# Designing a minibinder against a DUF1653 protein

Target, a DUF1653 domain-containing protein from Candidatus Sungbacteria bacterium: MDKIKPGVYRHYKGREYDVYGEVTSSSNRDAASTFIIIYRPRYGDKKLTSRPKDEFLEKILVDDATVPRFIFVREFDDPCLISLAKFFTS

Starting binder, 91 residues: GRVYRVRAMTPDRIAEVEIPRRASPRDELDLESAARRVFRAFPEARRVMERERLRPRLAKSEAGVFLLLLRDRGRHIVNLFALEPEEAAAQ

Computed backbone of the complex, before any changes:
């Protein structure tokens, strides 16, 4: 599986999100480690959120068309975001 | 000495705090240890976790360890803290 590319992504409904990268999430109570995507909307209160990587990358059916849930649009150009994304890549 | 750098990621900023603690390259952070370090650096985060009944979770990348404060079982991350062993602190 290729690592998620950090940057700005567009959701199929048109809104944009800052995607920082992926992490393995695990805990003693939750049985399985999964890759999750760490991201936030560029709109609204911009709350940080997460989603399983396979769900983030899946294609979905919209009005009889199969489209990606998220499409990479561009790399970050803000030095703070570039630096933050480095915690998720290596 | 050995320290951890703790970075808090919020909607608006990233903050760093050094925590002078015993650390080694071979030490493995678990949930309790990570939470202890984060809440020492950011005591208000503990109060938020308790008030909103957030659940702490450990997460890892190849570059570092993260403490997440999650709402419910959900995808909403109220706080994310990156914990990074400081090689420069021992050097």
């Amino acid at each position: 599986m290729d690592k998620i590319k950090p940057g700005v992504y567009r959701h199929y409904k048109g809104r944009e999100y800052d995607v920082y990268g992926e992490v393995t999430s695990s805990s003693n109570r939750d049985a399985a480690s999964t890759f999750i995507i760490i991201y936030r909307p560029r709109y609204g209160d911009k709350k940080l959120t997460s989603r399983p990587k396979d769900e983030f990358l899946e294609k979905i059916l919209v009005d009889d068309a199969t489209v990606p849930r998220f499409i990479f649009v561009r790399e970050f150009d803000d030095p703070c975001l570039i630096s933050l994304a480095k915690f998720f890549t290596s | 000495g050995r320290v951890y750098r703790v970075r808090a990621m919020t909607p608006d900023r990233i903050a760093e705090v050094e925590i002078p603690r015993r650390a080694s390259p071979r030490d493995e952070l678990d949930l309790e240890s990570a939470a202890r370090r984060v809440f020492r650096a950011f005591p208000e985060a503990r109060r938020v976790m308790e008030r909103e009944r957030l659940r702490p979770r450990l997460a890892k990348s190849e570059a570092g360890v993260f403490l997440l404060l999650l709402r419910d079982r959900g995808r909403h991350i109220v706080n994310l803290f990156a914990l990074e062993p400081e090689e420069a602190a021992a050097q």

The target site spans strand residues Y20, E22 to S25, I36, I38, R40 and T49 to P52, helical residues including L84 and K86 to T89, and loop residues such as K3 and K46 to L48. All structures and effects here come from a prediction model, and real binding may differ.

Each round makes substitutions in the current lead, the best binder so far, and is compared with it.

## Round 1

Q: The starting binder has no reliable placement on the target, so its strand residue A82 has no known partner. What does A82→R do?

A: It is predicted to improve binding greatly, and the variant becomes the current lead. R82 lies against the target's F87 and hydrogen-bonds to its backbone. Arginine probably suits this spot because it combines a long stem for packing with a tip that donates hydrogen bonds.

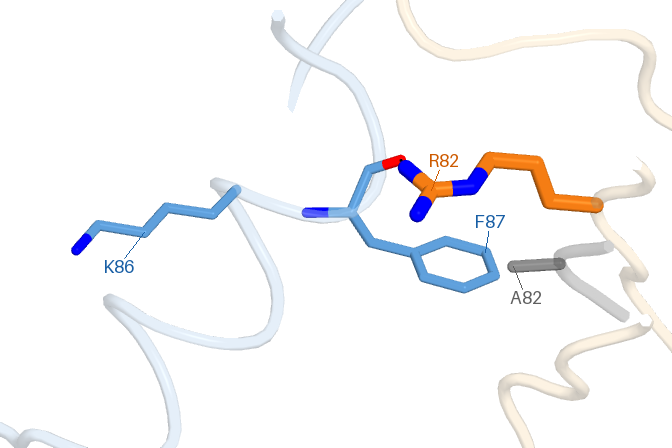
A82→R beside target K86 and F87, with the old side chain gray, the new one orange and target residues blue. These views use one predicted model apiece and draw its polar contacts as dashes; the discussion ignores those that don't recur across predictions.

## Round 2

Q: Binder strand residue R7 rests on the target's F87, and loop residue A63 on its F88 and T89. How does R7→F/A63→M fare?

A: The pair is predicted to impair binding severely, and the model no longer places the binder with confidence. Methionine may be too large for alanine's niche, though the phenylalanine could also be responsible.

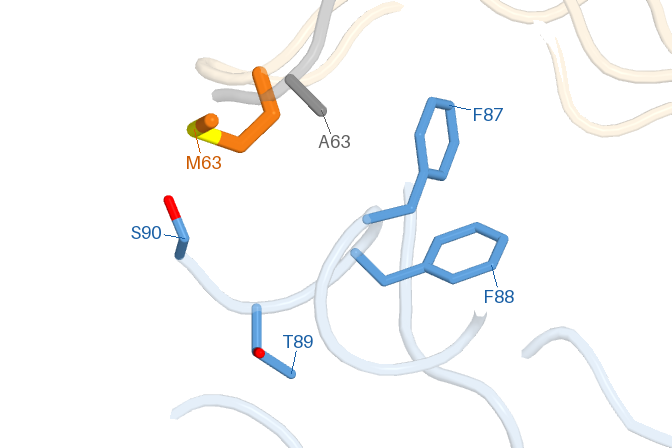
A63→M with target F87, F88, T89 and S90.

## Round 3

Q: Binder strand residue R57 hydrogen-bonds to target S25, loop residue E62 forms a salt bridge with target K3, and R82 holds target F87. What follows from R57→K/E62→A/R82→W?

A: Binding is predicted to be greatly impaired, with no dependable pose. Lysine has less reach than arginine, alanine cannot form a salt bridge, and tryptophan lacks arginine's flexible tip. Any of these could matter.

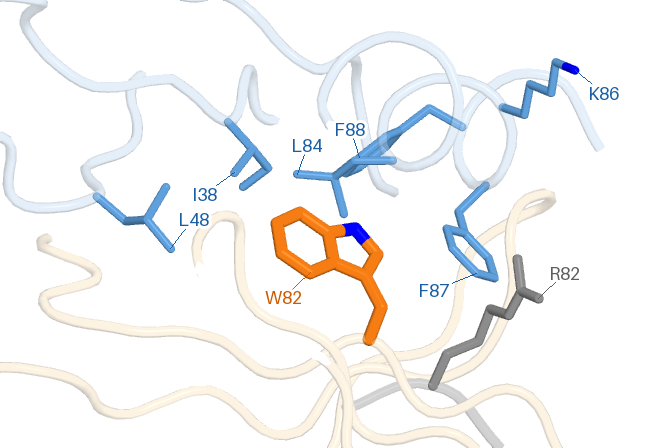
R82→W with target residues including K86, F87 and F88.

## Round 4

Q: The backbone of binder loop residue P11 hydrogen-bonds to target R40, while strand residue F66 packs against target V23, F87 and F88. What about P11→L/F66→D?

A: This is predicted to impair binding heavily and leaves the pose uncertain. Although the substitutions are not separated, F66→D is the likelier cause, since it puts a short, charged group where a ring met hydrophobic side chains.

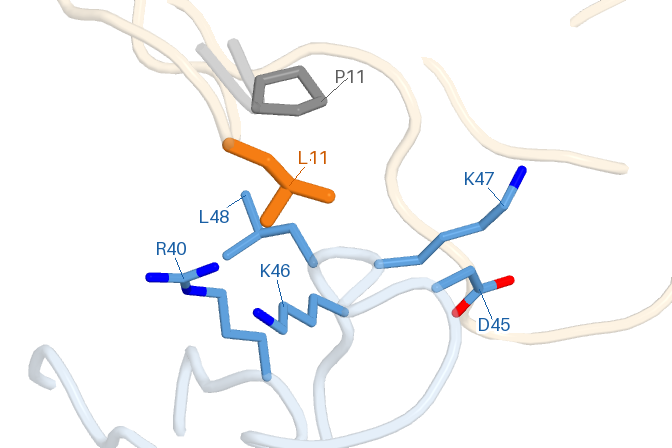
P11→L near target R40, K46, K47 and L48.

## Round 5

Q: Binder E62 pairs with target K3, and strand residue L80 sits among target I38, L48, F87 and F88. What is the effect of E62→F/L80→R?

A: A large impairment of binding is predicted, and no reliable complex emerges. Phenylalanine cannot keep the salt bridge, and arginine would bring a charge into a greasy patch. Both are plausible costs.

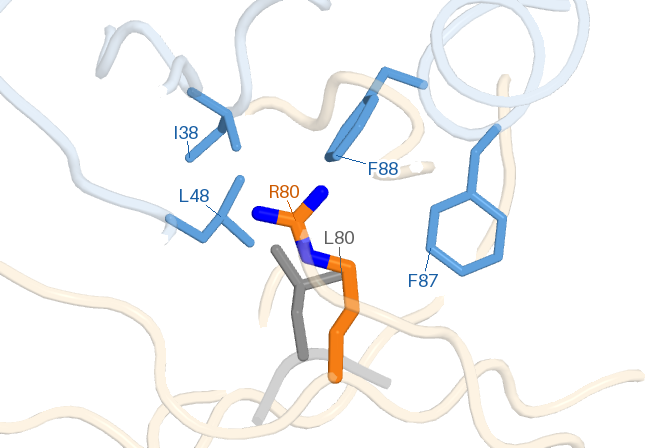
L80→R, laid onto the earlier design's pose, among target I38, L48, F87 and F88.

## Round 6

Q: Binder loop residue R73 has no lasting contact with the target, while R82 both packs on and hydrogen-bonds to target F87. How does R73→E/R82→Q compare?

A: It is predicted to impair binding sharply. Q82 keeps the hydrogen bond but loses the packing, and E73 finds no steady partner. The hydrogen bond alone may be insufficient at 82, though the charge reversal at 73 could contribute.

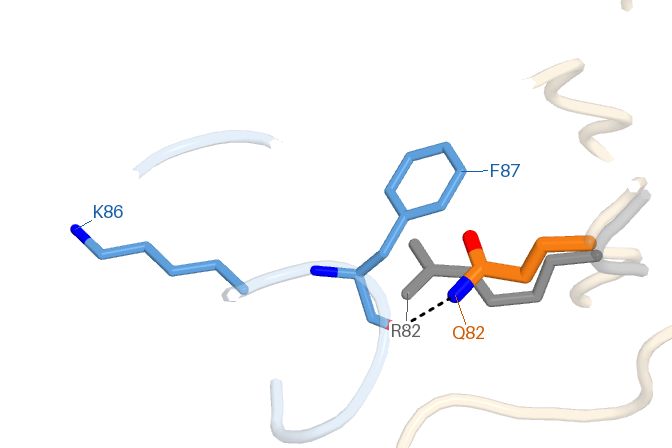
R82→Q beside target K86 and F87.

## Round 7

Q: Binder strand residue S61 hydrogen-bonds to the backbone of target F88, and A63 touches target F88 and T89. Binder loop residue I77 packs against target I38, L48, T49 and S50, with a backbone hydrogen bond to L48. What does S61→A/A63→L/I77→L do?

A: Together they are predicted to impair binding greatly, and the placement becomes unreliable. Alanine removes serine's hydroxyl, and leucine changes the shape at 77. As in round 2, a larger residue at 63 may crowd the target's helix, but neither round isolates it.

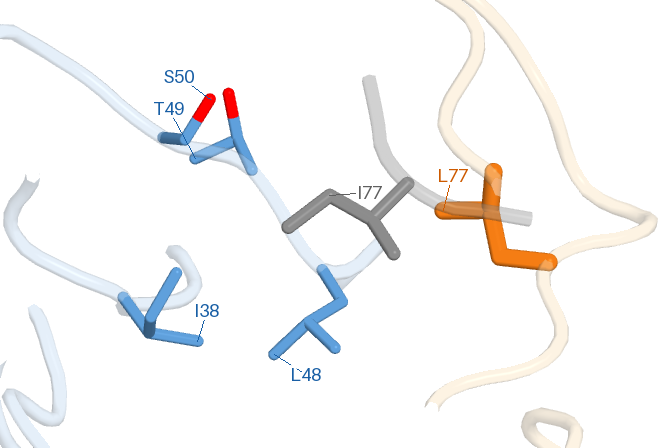
I77→L, laid onto the earlier design's pose, with target I38, L48, T49 and S50.

## Round 8

Q: Binder strand residue K60 pairs backbone to backbone with target T24, and loop residue H76 only grazes target L48 and T49. What comes of K60→R/H76→E?

A: The pair is predicted to improve binding and is carried into the current lead. R60 keeps the backbone bond, while E76 packs against target K47 and forms a salt bridge with it. That charge pair is the most visible explanation, although R60 may share the credit.

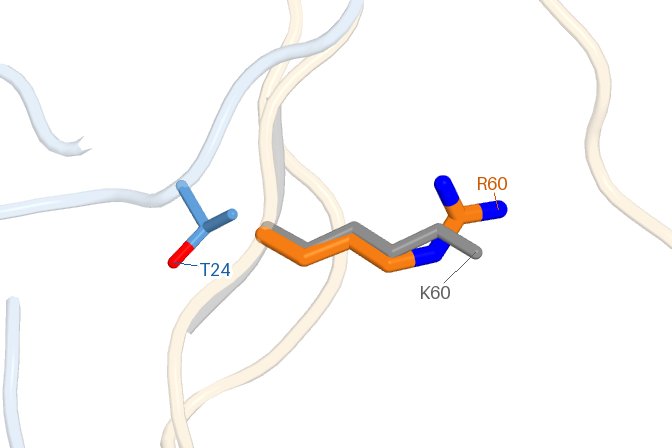
K60→R next to target T24.

## Round 9

Q: Binder R7 rests on target F87. In the current lead, binder P11 just brushes target R40 and L84, and strand residue R13 brushes L84. How does R7→E/P11→L/R13→G fare?

A: Binding is predicted to improve, and all three join the current lead. E7 still packs on target F87, L11 now packs on target R40, and G13 lies lightly against target C80 and L84. Leucine may gain by covering the nonpolar stem of R40, but its share cannot be separated. Its acceptance here points further toward F66→D as the problem in round 4.

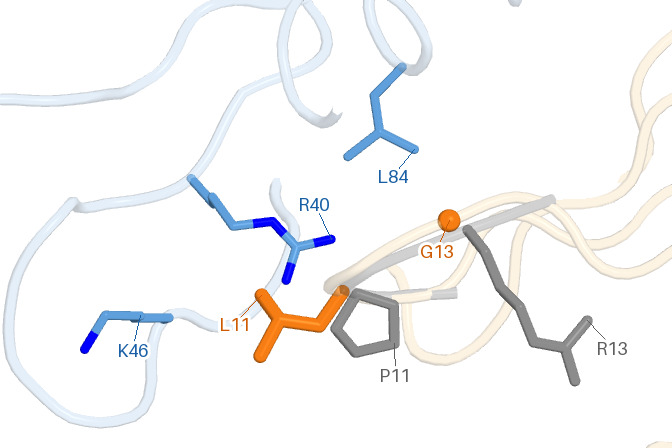
P11→L and R13→G with target R40, K46 and L84.

## Round 10

Q: Binder loop residue D12 makes glancing contact with target C80, and R60 pairs with the backbone of target T24. What happens with D12→I/R60→S?

A: The change is predicted to impair binding substantially. I12 has no steady contact, S60 keeps the backbone bond, and binder L58 gains one with target S26. However, binder L11 loses its packing on target R40, I14 its packing on L84, and R82 a hydrogen bond it had been making to the backbone of S90. These scattered losses suggest a shifted fit without showing which substitution causes it.

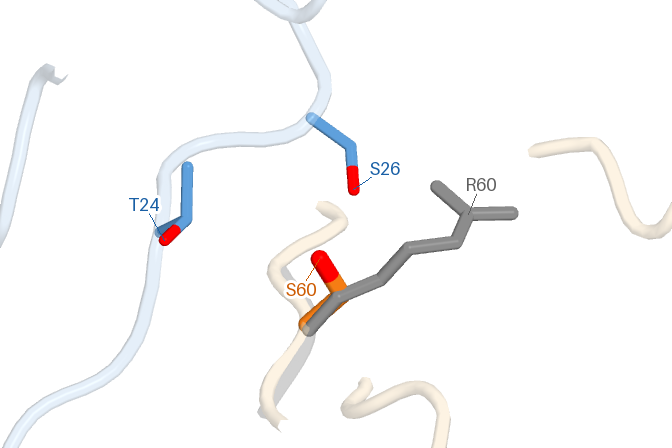
R60→S near target T24 and S26.

## Round 11

Q: Binder strand residue M9 nestles among target Y20, L48, L84, F87 and F88. Binder E62 pairs with target K3 and touches T89, while E76 pairs with target K47. What does M9→Q/E62→G/E76→Q bring?

A: It is predicted to impair binding severely, leaving no trustworthy pose. Glutamine is polar where methionine met a hydrophobic cluster, and both glutamates lose the charge needed for their salt bridges. The damage may well be shared.

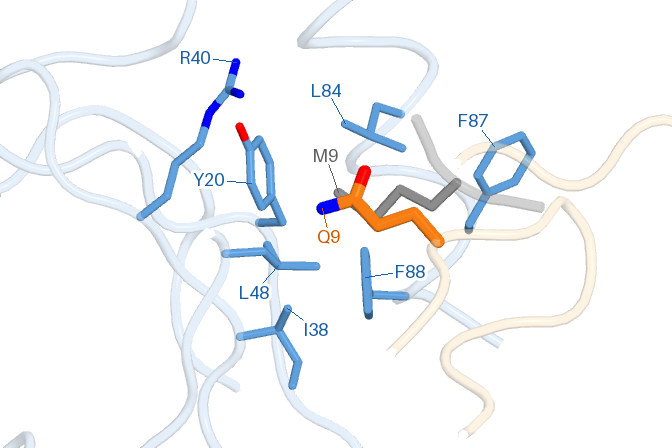
M9→Q among target residues including Y20, L48, L84, F87 and F88.

## Round 12

Q: Binder loop residue R75 packs on target S50, hydrogen-bonds through its backbone to T49 and S50, and forms a salt bridge with E55. Binder I77 covers target I38 and L48 to S50. What about R75→S/I77→T?

A: Predicted binding is essentially unchanged, and the current lead stays. S75 hydrogen-bonds to target Y39 and packs on R51, while T77 packs on K47. Binder E76 gives up target K47, and L80 loses target L48. In exchange, the binder's backbone gains bonds from T10 to target R40, E76 to S50 and V78 to L48. The loop appears to slide into another pairing that offsets the losses.

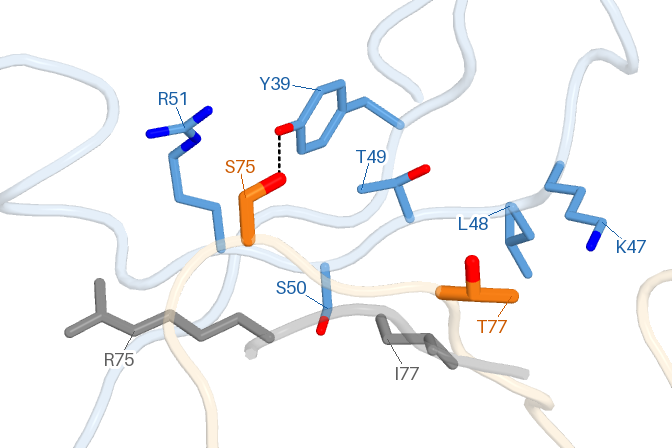
R75→S and I77→T, with the old binder laid onto the new pose, beside target Y39 and K47 to R51.

## Round 13

Q: Binder M9 reaches target Y20, L48, L84, F87 and F88. What does M9→V do alone?

A: This single substitution is predicted to impair binding greatly. V9 retains target L84 and F87 but loses Y20, L48 and F88, and binder L11 comes off target R40. Valine is hydrophobic but probably too short to fill the space.

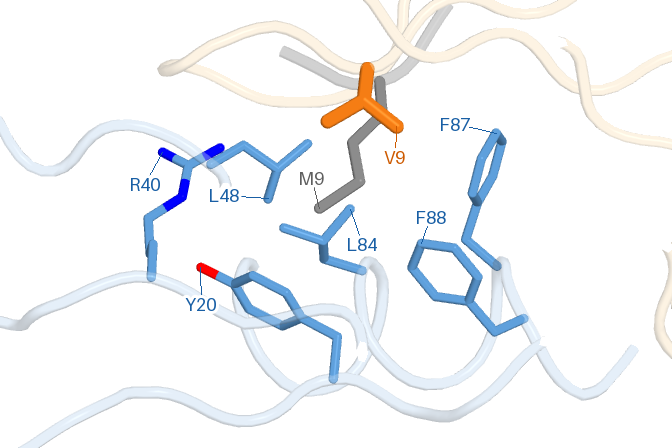
M9→V with target Y20, R40, L48, L84, F87 and F88.

## Round 14

Q: Binder strand residue I14 packs on target L84 and F87, loop residue L31 has no stable target contact, and R75 engages target T49, S50 and E55. How does I14→F/L31→Y/R75→V compare?

A: A major impairment of binding is predicted. Neither F14 nor Y31 holds the target steadily, and V75 keeps target S50 but loses T49 and E55. Binder L11 loses target R40, while L58 gains a backbone bond to target S26. Since round 12 gave up the E55 salt bridge without net cost, lost packing at 14 is the stronger suspect.

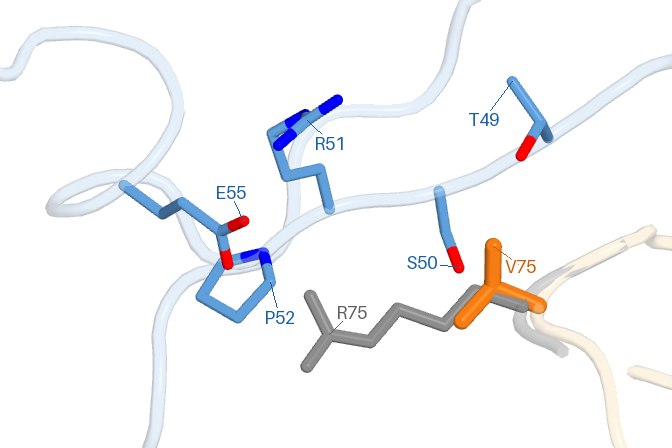
R75→V beside target T49 to P52 and E55.

## Round 15

Q: Binder R82 packs on target F87 and hydrogen-bonds to the backbones of F87 and S90. What is the result of R82→L?

A: By itself it is predicted to impair binding drastically, and the binder loses its defined placement. Leucine could pack, but its side chain cannot hydrogen-bond. Together with round 6, this suggests that the position needs both abilities.

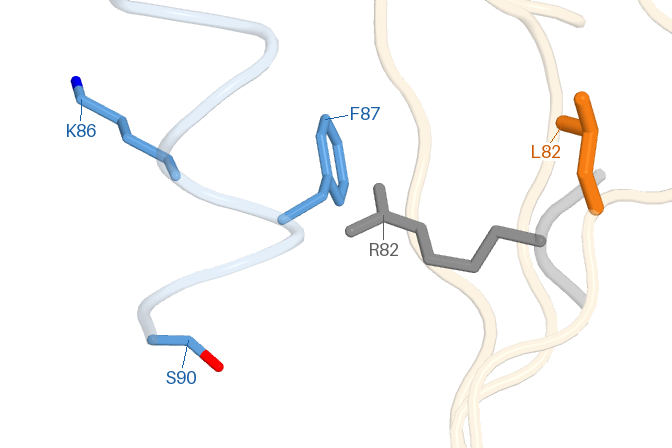
R82→L near target K86, F87 and S90.

## Round 16

Q: Binder E62 contacts target K3 and T89, I77 covers target I38 and L48 to S50, and R82 grips target F87 and S90. What does E62→I/I77→N/R82→Y do?

A: The set is predicted to impair binding greatly, with no settled pose. Losing R82 may be enough, as it was in round 15, and isoleucine also removes the charge facing target K3. Asparagine's part is unclear, since polar threonine was tolerated at 77 alongside S75.

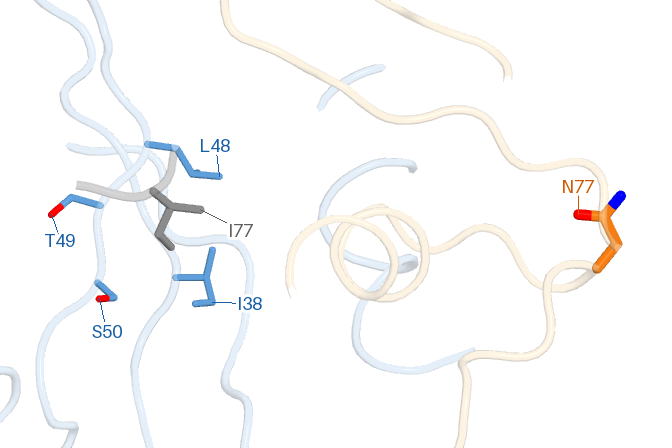
I77→N, laid onto the earlier design's pose, with target I38, L48, T49 and S50.

## What this target wants

The best design comes from round 9 and carries R7→E/P11→L/R13→G/K60→R/H76→E/A82→R. It is predicted to bind far better than the start, with a confidently modelled interface.

Final binder: GRVYRVEAMTLDGIAEVEIPRRASPRDELDLESAARRVFRAFPEARRVMERERLRPRLARSEAGVFLLLLRDRGREIVNLFRLEPEEAAAQ

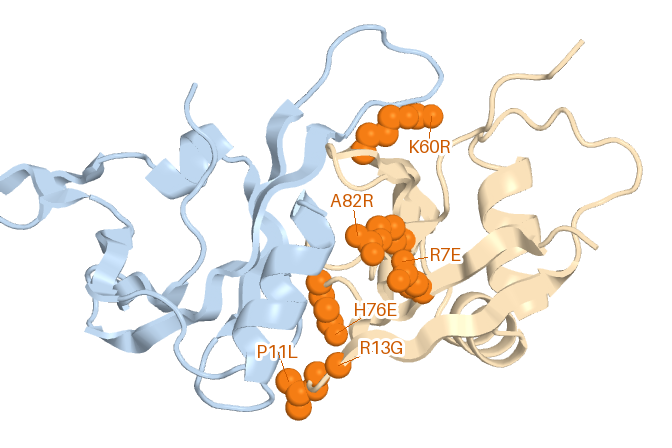
The final complex, with the target pale blue, the binder pale orange and the side chains that differ from the start as orange spheres.

The predictions favor hydrophobic cover over the target's F87 and F88 and their neighbors V23, L48 and L84, supplied by binder M9, I14, F66 and L80. The clearest evidence, from single substitutions, supports long methionine over valine at 9, and arginine at 82, where it packs on target F87 and bonds to the backbone at the helix end.

Around that core, the favored binder has glutamates at 62 and 76 facing target K3 and K47, leucine at 11 against R40, serine at 61 bonding to F88, and small alanine at 63. Backbone pairing at binder 60 and 77 ties it to target T24 and L48. These preferences are less certain because they come from combined substitutions.

Positions 7, 75 and 77 show some latitude in the right combinations. The predictions argue against replacing R82 or shortening M9 and, more tentatively, against adding charge at 66 or 80, adding bulk at 14 or 63, or removing the acid at 62.